# Mutations in a minibinder against a DUF4440 domain-containing protein

The target was a DUF4440 domain-containing protein from Pseudomonadota.

Target sequence: METEVRTLFERYERLFRQALAGEADMDEVASLYASDVIAASPAGVMSGKNDQQLRNVMAQGYAHYRDIGTRRMRIRDIRVAPIDGLHCMASVAWTATYARDDLAETAIDFEVHYLVQVRDGEARVFGWVSGDEQALLKRHGVV

Starting binder sequence: MASKQLLMIFFKYFKVLDDNAGLTKKEKRKIAKIVEKDAKKTLEKNGFSKKLAKKLSKNFIENVFEDFLAANSSDDDN

Folding the sequences together gives this model.
């Protein structure tokens, strides 16, 4: 379980790096997720399907990250809390680095809590809980 | 994680588009305009500037609407 989850987030980090360079395979990005996902934050709870629309919006999200000057998205730590034989919560500590012509290099630490299912040796994200990203970016002067 | 906040905001509109997939192309264009306007307001409520919210809502529609418009269109027209 823990090995598969760590491999999942190493893939996630690599794909994020590729997406920031404009080179991500969106089918490979989509393979990080289950067929259905639930997302939660202080703004609410929403659900979605892992379909072409989701891939299109993820690509838009990466383009947005490029536009605001995201240089790097790195994992600092992963804590795996088992729920049962197939499921866990992965608490991932991220550091995002931003830089632009009008923004000195800025690093922001944050956490996201992912719900992960491991089935047949493959881990996939089926949900996550995150903070208010836009408020965090604003507090640090990135936006 | 490609901007989790954008994904959450846009999940609402995936359902709206899916629920209206059987409409005519003309009706789908009207739905797209409504979605674009509502998404812009929702982005503003979530702390995005007016300029950025306009760009992101427009980009959202551009990224999904070709598939939305093309779905069932030949069936509806024939």
């Amino acid at each position: 379980m823990e090995t598969e989850v760590r491999t999942l987030f190493e893939r996630y980090e690599r794909l994020f790096r590729q997406a920031l360079a404009g080179e991500a395979d969106m089918d490979e990005v989509a393979s990080l997720y289950a067929s259905d996902v639930i997302a939660a934050s202080p703004a609410g709870v929403m659900s979605g399907k892992n379909d072409q629309q989701l891939r299109n919006v993820m690509a838009q999200g990466y383009a947005h990250y490029r536009d605001i000057g995201t240089r790097r998205m790195r994992i600092r730590d992963i804590r795996v809390a088992p729920i049962d034989g197939l499921h866990c919560m992965a608490s991932v500590a991220w550091t995002a680095t931003y830089a632009r012509d009008d923004l000195a290099e800025t690093a922001i630490d944050f956490e996201v809590h992912y719900l992960v299912q491991v089935r047949d040796g493959e881990a996939r994200v089926f949900g996550w809980v995150s903070g208010d990203e836009q408020a965090l970016l604003k507090r640090h002067g990135v936006v | 994680m490609a901007s989790k906040q954008l994904l959450m905001i846009f999940f609402k509109y995936f359902k709206v588009l899916d629920d209206n997939a059987g409409l005519t192309k003309k009706e789908k264009r009207k739905i797209a305009k409504i979605v674009e306007k509502d998404a812009k307001k929702t982005l503003e409520k979530n702390g995005f500037s007016k300029k950025l919210a306009k760009k992101l809502s427009k980009n959202f529609i551009e990224n999904v609407f070709e598939d939305f418009l093309a779905a069932n269109s030949s069936d509806d027209d024939n």

All structures and changes in binding were computed, not measured.

1. The first design modeled carried Tyr13→Phe/Asp18→Ser/Phe48→Tyr/Asn72→Ser, which appeared to impair predicted binding relative to the start. Binder Phe48 had rested against target Gln134 and Asp18 had grazed target Gln53, while the other two residues had made no lasting contact. The variant could not be placed reliably, so its contacts offered no explanation.

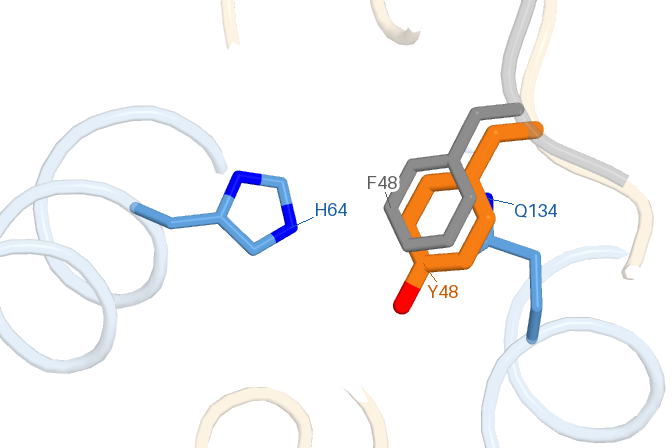
Phe48→Tyr, with the old side chain in gray, the new one in orange, and target His64 and Gln134 in blue. Dashes in these pictures mark polar contacts in a single prediction; the text goes by what most predictions agree on, which may be fewer bonds.

2. Met8→Gly/Asn59→Asp, when placed in the starting binder, shifted predicted binding favorably. Binder Met8 had covered target Ala39, Ala40, Ser41, Gly44 and Val45, whereas glycine only brushed Ala39 and Met46. Binder Phe11 now reached target Ala39, and position 59 stayed against target Gln60. Removing bulk may have let the first helix settle against the target's strands, though neither mutation was tested alone. Both were carried forward.

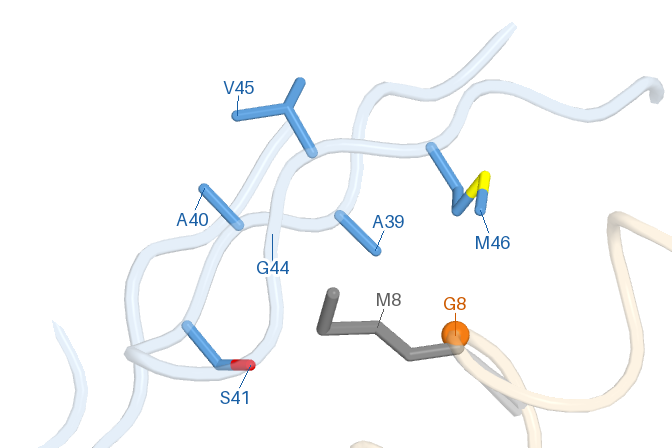
Met8→Gly beside target Ala39, Ser41, Val45 and Met46.

3. Ala2→Phe/Phe11→Gln was likely a setback for predicted binding. Binder Phe11 had spanned target Val37, Ala39, Met46, Ser47, Gly48 and Leu54, but glutamine kept only Met46. The binder shifted, and its Phe2 lay against target Met58, Gly61, Tyr62 and Tyr65. Those contacts may not have offset putting a polar amide on a largely nonpolar patch.

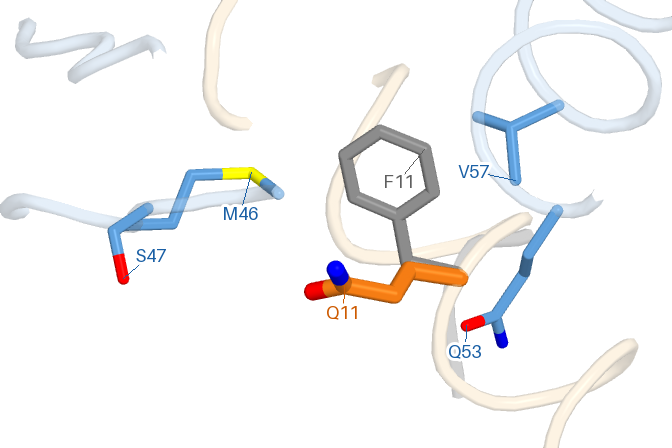
Phe11→Gln near target Met46, Ser47, Gln53 and Val57, with the old binder overlaid on the new pose.

4. The Asp18→Ile/Leu56→Lys variant, set against the best design so far, was predicted to be a far weaker binder. Binder Leu56 had leaned on target His64 and formed a backbone hydrogen bond with target Gln60. A charge may be unwelcome there, but no dependable pose emerged to support that reading.

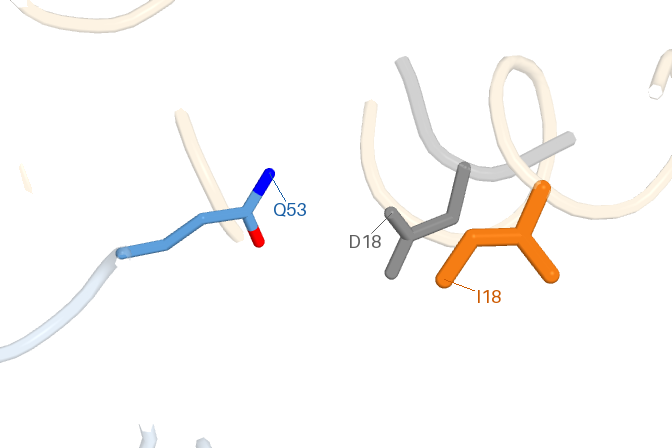
Asp18→Ile near target Gln53, with the variant overlaid on the earlier design's pose.

5. Computed binding by the Ser3→Val/Phe11→Ser/Asn46→Tyr/Asp59→Tyr variant trailed far behind that of the best design so far. Its placement was uncertain. Valine lacks the hydroxyl with which binder Ser3 had hydrogen-bonded to target Tyr65, and serine offers little of Phe11's nonpolar surface, so either loss could have contributed.

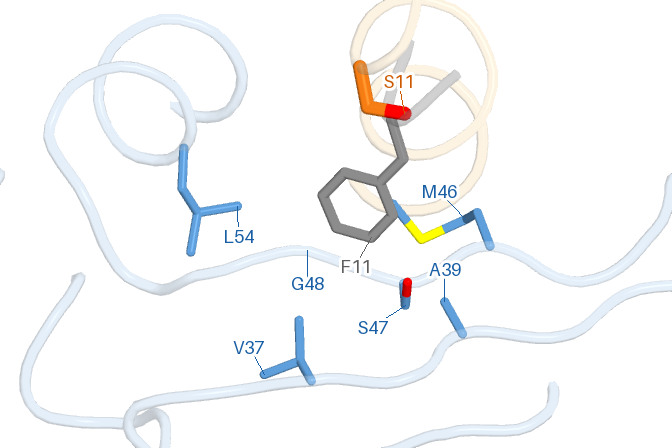
Phe11→Ser among target Val37, Ala39, Met46 and Leu54.

6. The binder was altered by Met1→Arg, and its predicted grip loosened. Arginine formed a salt bridge with target Glu133 but gave up methionine's backbone hydrogen bond to that residue and its contact with target Phe16. Binder Leu6 also left target His64. This aromatic-rich site seemed to suit methionine better than a charged side chain, even one with a partner.

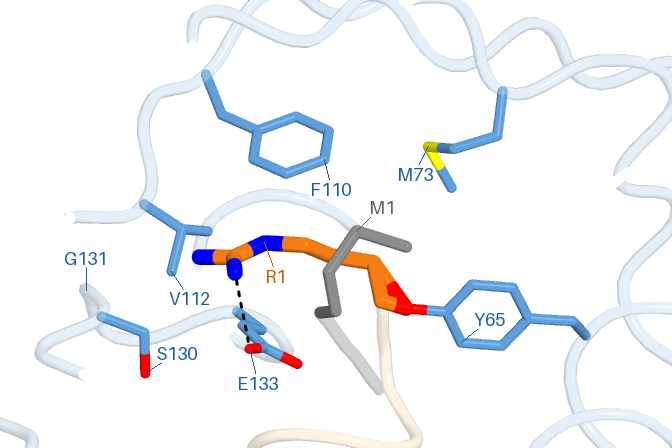
Met1→Arg among target Tyr65, Met73, Phe110 and Glu133.

7. Modeled next was Phe11→Met, which appeared to enhance predicted binding. Methionine kept target Ala39, Met46, Ser47 and Leu54 while releasing Val37 and Gly48, and binder Gln5 gained contact with target Glu133. A flexible nonpolar chain may have fitted the strand surface more comfortably than a rigid ring, despite touching less of it. The mutation was kept.

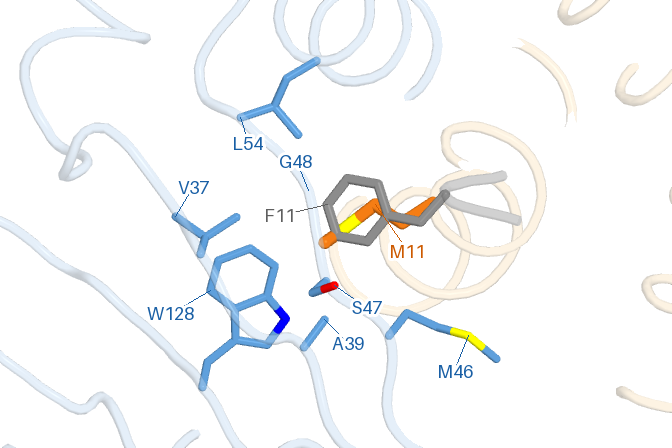
Phe11→Met among target Val37, Ala39, Met46, Leu54 and Trp128.

8. Leu7→Ala/Met11→Ile/Phe48→Tyr/Leu52→Val, when placed in the best design so far, shifted modeled binding very unfavorably. Binder Leu7 had nestled among target Leu54, Val57, Met58 and Trp128, and alanine only skimmed the first two. Binder Ile11 lost target Ala39, Val52 scarcely reached target His64, and Tyr48 stayed on target Gln134. Thinner hydrophobic packing at several sites was the probable cost.

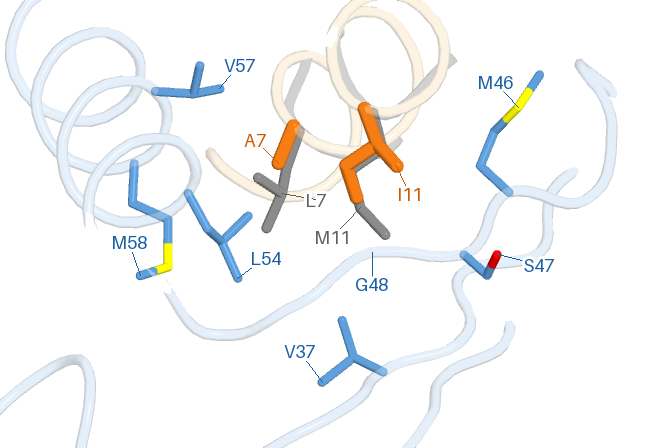
Met11→Ile and Leu7→Ala near target Met46, Leu54, Val57 and Met58.

9. Phe10→Trp/Phe14→Asp was predicted to be a large setback. Binder Trp10 still met target Val57, but Asp14 lost Phe14's contacts with target Leu54 and Val57 and sat close to target Asp51. Trading nonpolar packing for repulsion between like charges plausibly hurt. Binder Met1 also lost its hold on target Met73 and Phe110.

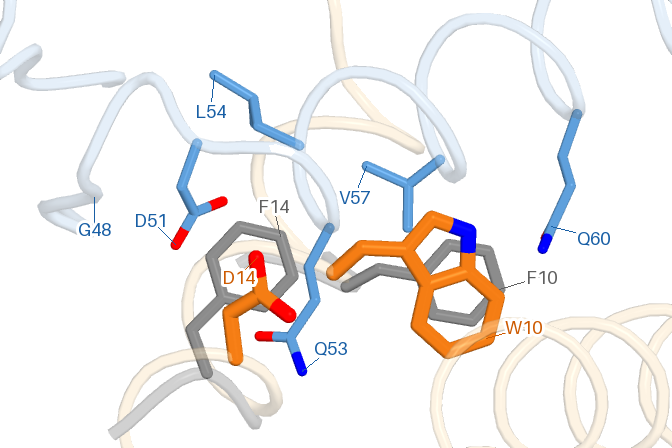
Phe14→Asp and Phe10→Trp near target Asp51, Gln53, Leu54 and Val57.

10. The Lys4→Pro/Gly8→Ala/Phe14→Leu/Asp67→Leu variant, set against the best design so far, was computed to be a far stronger binder. Binder Pro4 met target Ser130, replacing lysine's contacts with target Tyr12, Tyr33 and Trp128, and binder Met1 moved onto those same residues. Binder Ala8 and Leu14 preserved their predecessors' contacts, while Leu67 lay against target Gln52 and Gln53, where aspartate had hardly engaged. The rearranged N-terminus and added packing may both have helped. All four mutations were carried forward.

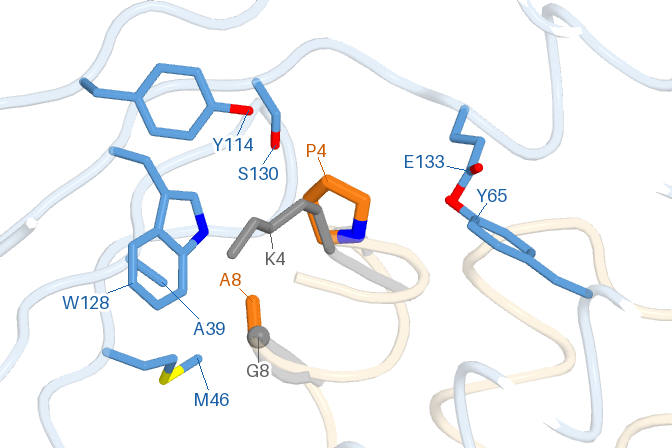
Lys4→Pro and Gly8→Ala near target Ala39, Met46, Trp128 and Ser130.

11. Predicted binding by the Ala2→Pro/Met11→Leu/Lys45→Glu/Leu67→Asp variant fell far short of that of the best design so far. Binder Leu11 retained only target Met46, and Asp67 gave up the close fit against target Gln52 and Gln53. Binder Pro2 added target Met58, and position 45 stayed out of contact. This design alone could not show which change mattered.

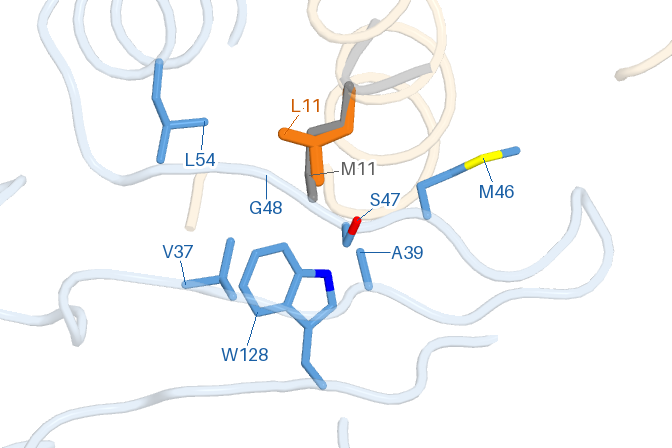
Met11→Leu among target Ala39, Met46, Leu54 and Trp128.

12. The binder was altered by Met11→Glu/Val64→Ser, and its modeled grip loosened greatly. Binder Glu11 lost target Ala39, Ser47 and Trp128, leaving a charge against Met46 and Leu54, where shedding water was probably costly. Binder Ser64 kept the backbone hydrogen bond to target Gln53 but lost valine's packing there.

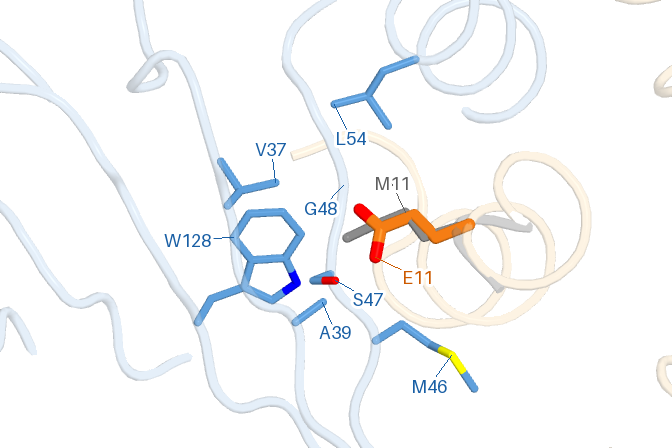
Met11→Glu beside target Ala39, Met46, Ser47 and Leu54.

13. Modeled here was Ala2→Pro/Ser3→Asn/Met11→Phe/Asn72→Ser, which appeared to impair predicted binding. Binder Asn3 lost serine's hydrogen bond to target Glu133, although Pro2 added target Met58 and Tyr65, and Phe11 added target Val37 and Gly48. As in design 7, phenylalanine's wider reach went with the poorer result, though here other mutations accompanied it.

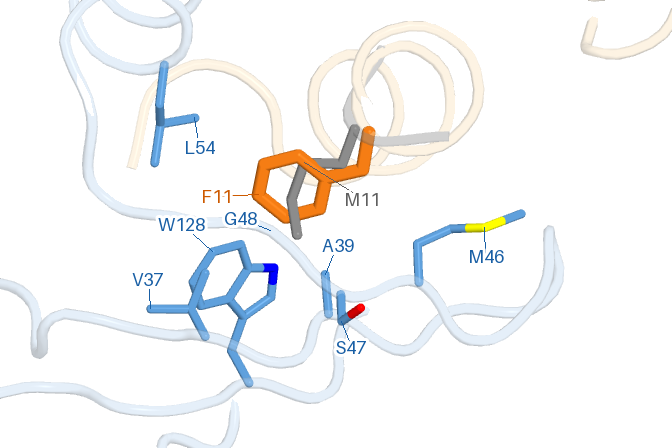
Met11→Phe among target Val37, Met46, Gly48 and Trp128.

14. Asn46→Ser/Leu52→Pro, when placed in the best design so far, left predicted binding about where it was. Binder Ser46 lost a glancing contact with target Ala43, Pro52 left target His64, and the salt bridge from binder Lys55 to target Asp67 disappeared. These contacts apparently contributed little. The mutations were not kept.

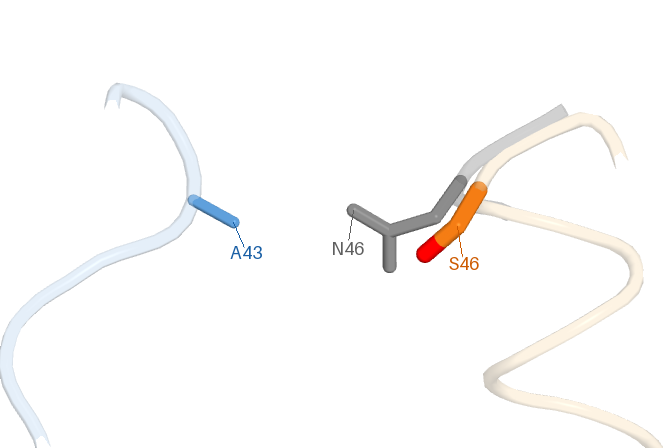
Asn46→Ser near target Ala43.

15. Met11→Gln/Asp18→His was likely a major setback for computed binding. Binder Gln11 only hovered over the patch that methionine had pressed against, including target Ala39, Met46, Leu54 and Trp128. Binder His18 removed a like charge near target Asp51, but any relief seemed outweighed by the polar residue at position 11.

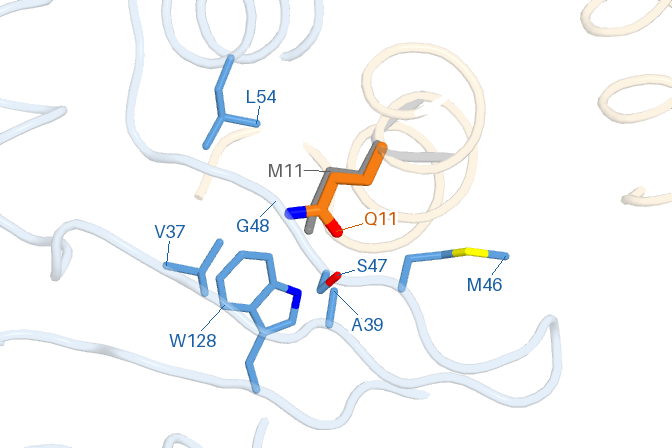
Met11→Gln among target Ala39, Met46, Leu54 and Trp128.

16. The Met11→Leu variant, set against the best design so far, was predicted to be a roughly equivalent binder. Leucine held only target Met46, so nonpolar character may have mattered more here than breadth of contact. This suggested that design 11 had suffered mainly from its other mutations or their combination. Binder Met11 was retained.

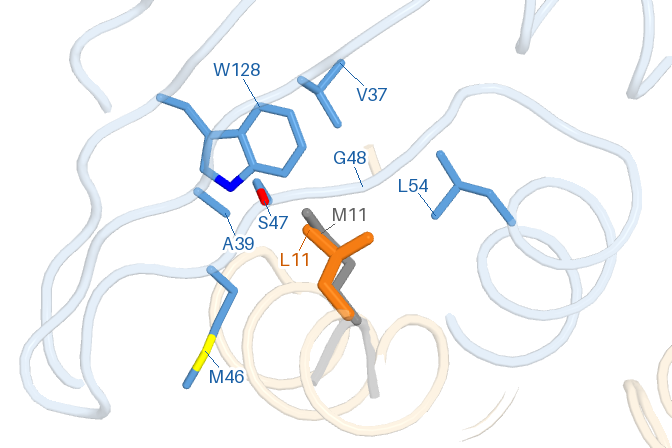
Met11→Leu beside target Val37, Met46, Ser47 and Leu54.

17. Modeled binding by the Ala2→Pro/Ser3→Asn/Phe48→Tyr/Leu67→Asp variant trailed that of the best design so far by a wide margin. Binder position 2 moved from target Gly61 and Tyr62 to Tyr12, Phe16 and Tyr65. Binder Asn3 lost the hydrogen bond to target Glu133, Tyr48 kept target Gln134, and Asp67 merely grazed target Gln52, Gln53 and Asn56. Design 11 had shared Ala2→Pro/Leu67→Asp, casting suspicion on both without separating them.

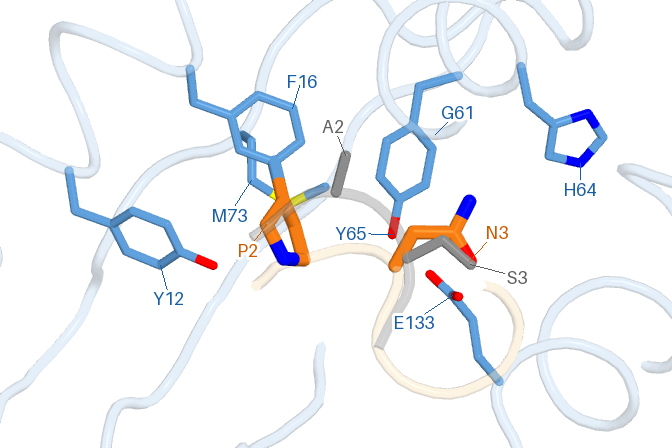
Ala2→Pro and Ser3→Asn near target Tyr12, Phe16, Tyr65 and Glu133, with the old binder overlaid on the new pose.

18. The binder was altered by Met1→Ile/Leu17→Gln, and its expected grip slackened sharply. Binder Ile1 lost methionine's backbone hydrogen bonds to target Tyr12 and Tyr33 and its contact with Trp128. Binder Gln17 gained a hydrogen bond to target Gln53, but the third helix lost others to target Asn56 and Gln60. The branched isoleucine may have unseated the N-terminus.

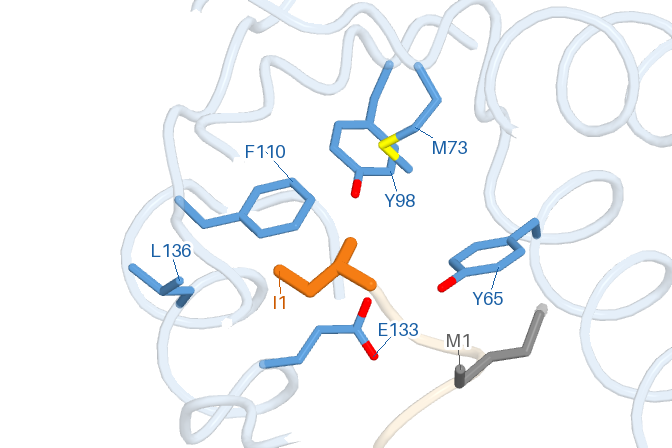
Met1→Ile near target Tyr65, Met73, Phe110 and Glu133, with the old binder overlaid on the new pose.

19. Modeled in this case was Met1→Tyr/Phe10→Glu/Lys12→Val/Lys55→His, which appeared to impair predicted binding severely. The original residues had engaged target Trp128, Val57, Met46 and Asp67, respectively. A charge facing target Val57 was one plausible liability, but without a trustworthy pose the cause stayed open.

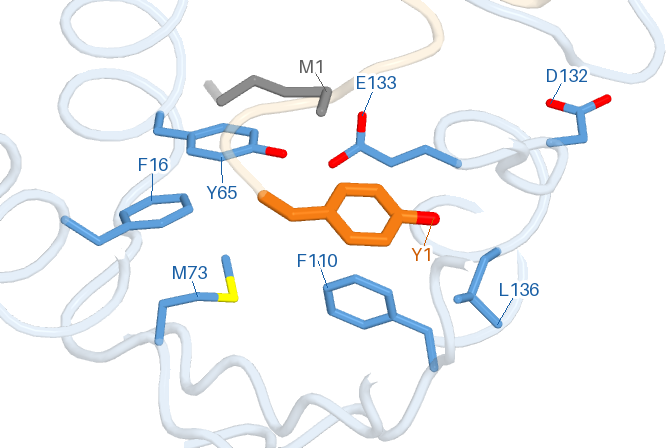
Met1→Tyr near target Phe16, Tyr65, Met73 and Phe110, with the variant overlaid on the earlier design's pose.

Design 10 was the best overall and was predicted to bind far better than the start, through a confidently modeled interface. It differed from the start by Lys4→Pro/Met8→Ala/Phe11→Met/Phe14→Leu/Asn59→Asp/Asp67→Leu.

Final binder sequence: MASPQLLAIFMKYLKVLDDNAGLTKKEKRKIAKIVEKDAKKTLEKNGFSKKLAKKLSKDFIENVFELFLAANSSDDDN

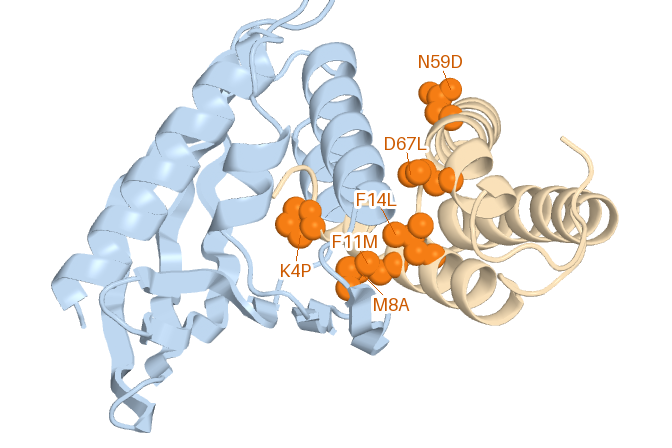
The final complex, with the target in pale blue, the binder in pale orange and the side chains that differ from the start as orange spheres.

The predictions favored a nonpolar face on the binder's first helix, with Leu7, Phe10, Met11 and Leu14 covering target Met46, Leu54, Val57 and Trp128. The evidence was clearest at position 11, where methionine beat phenylalanine and leucine roughly matched methionine. At the binder's N-terminus, methionine was preferred to arginine. With support only from combined mutations, the predictions also favored a hydrogen-bonding serine at binder position 3, proline at 4, a small residue at 8, and leucine at 67 against target Gln52 and Gln53. On similar evidence, the things to avoid were polar or charged residues at binder position 11, a shortened side chain at 7, and acidic residues at 10, 14 or 67.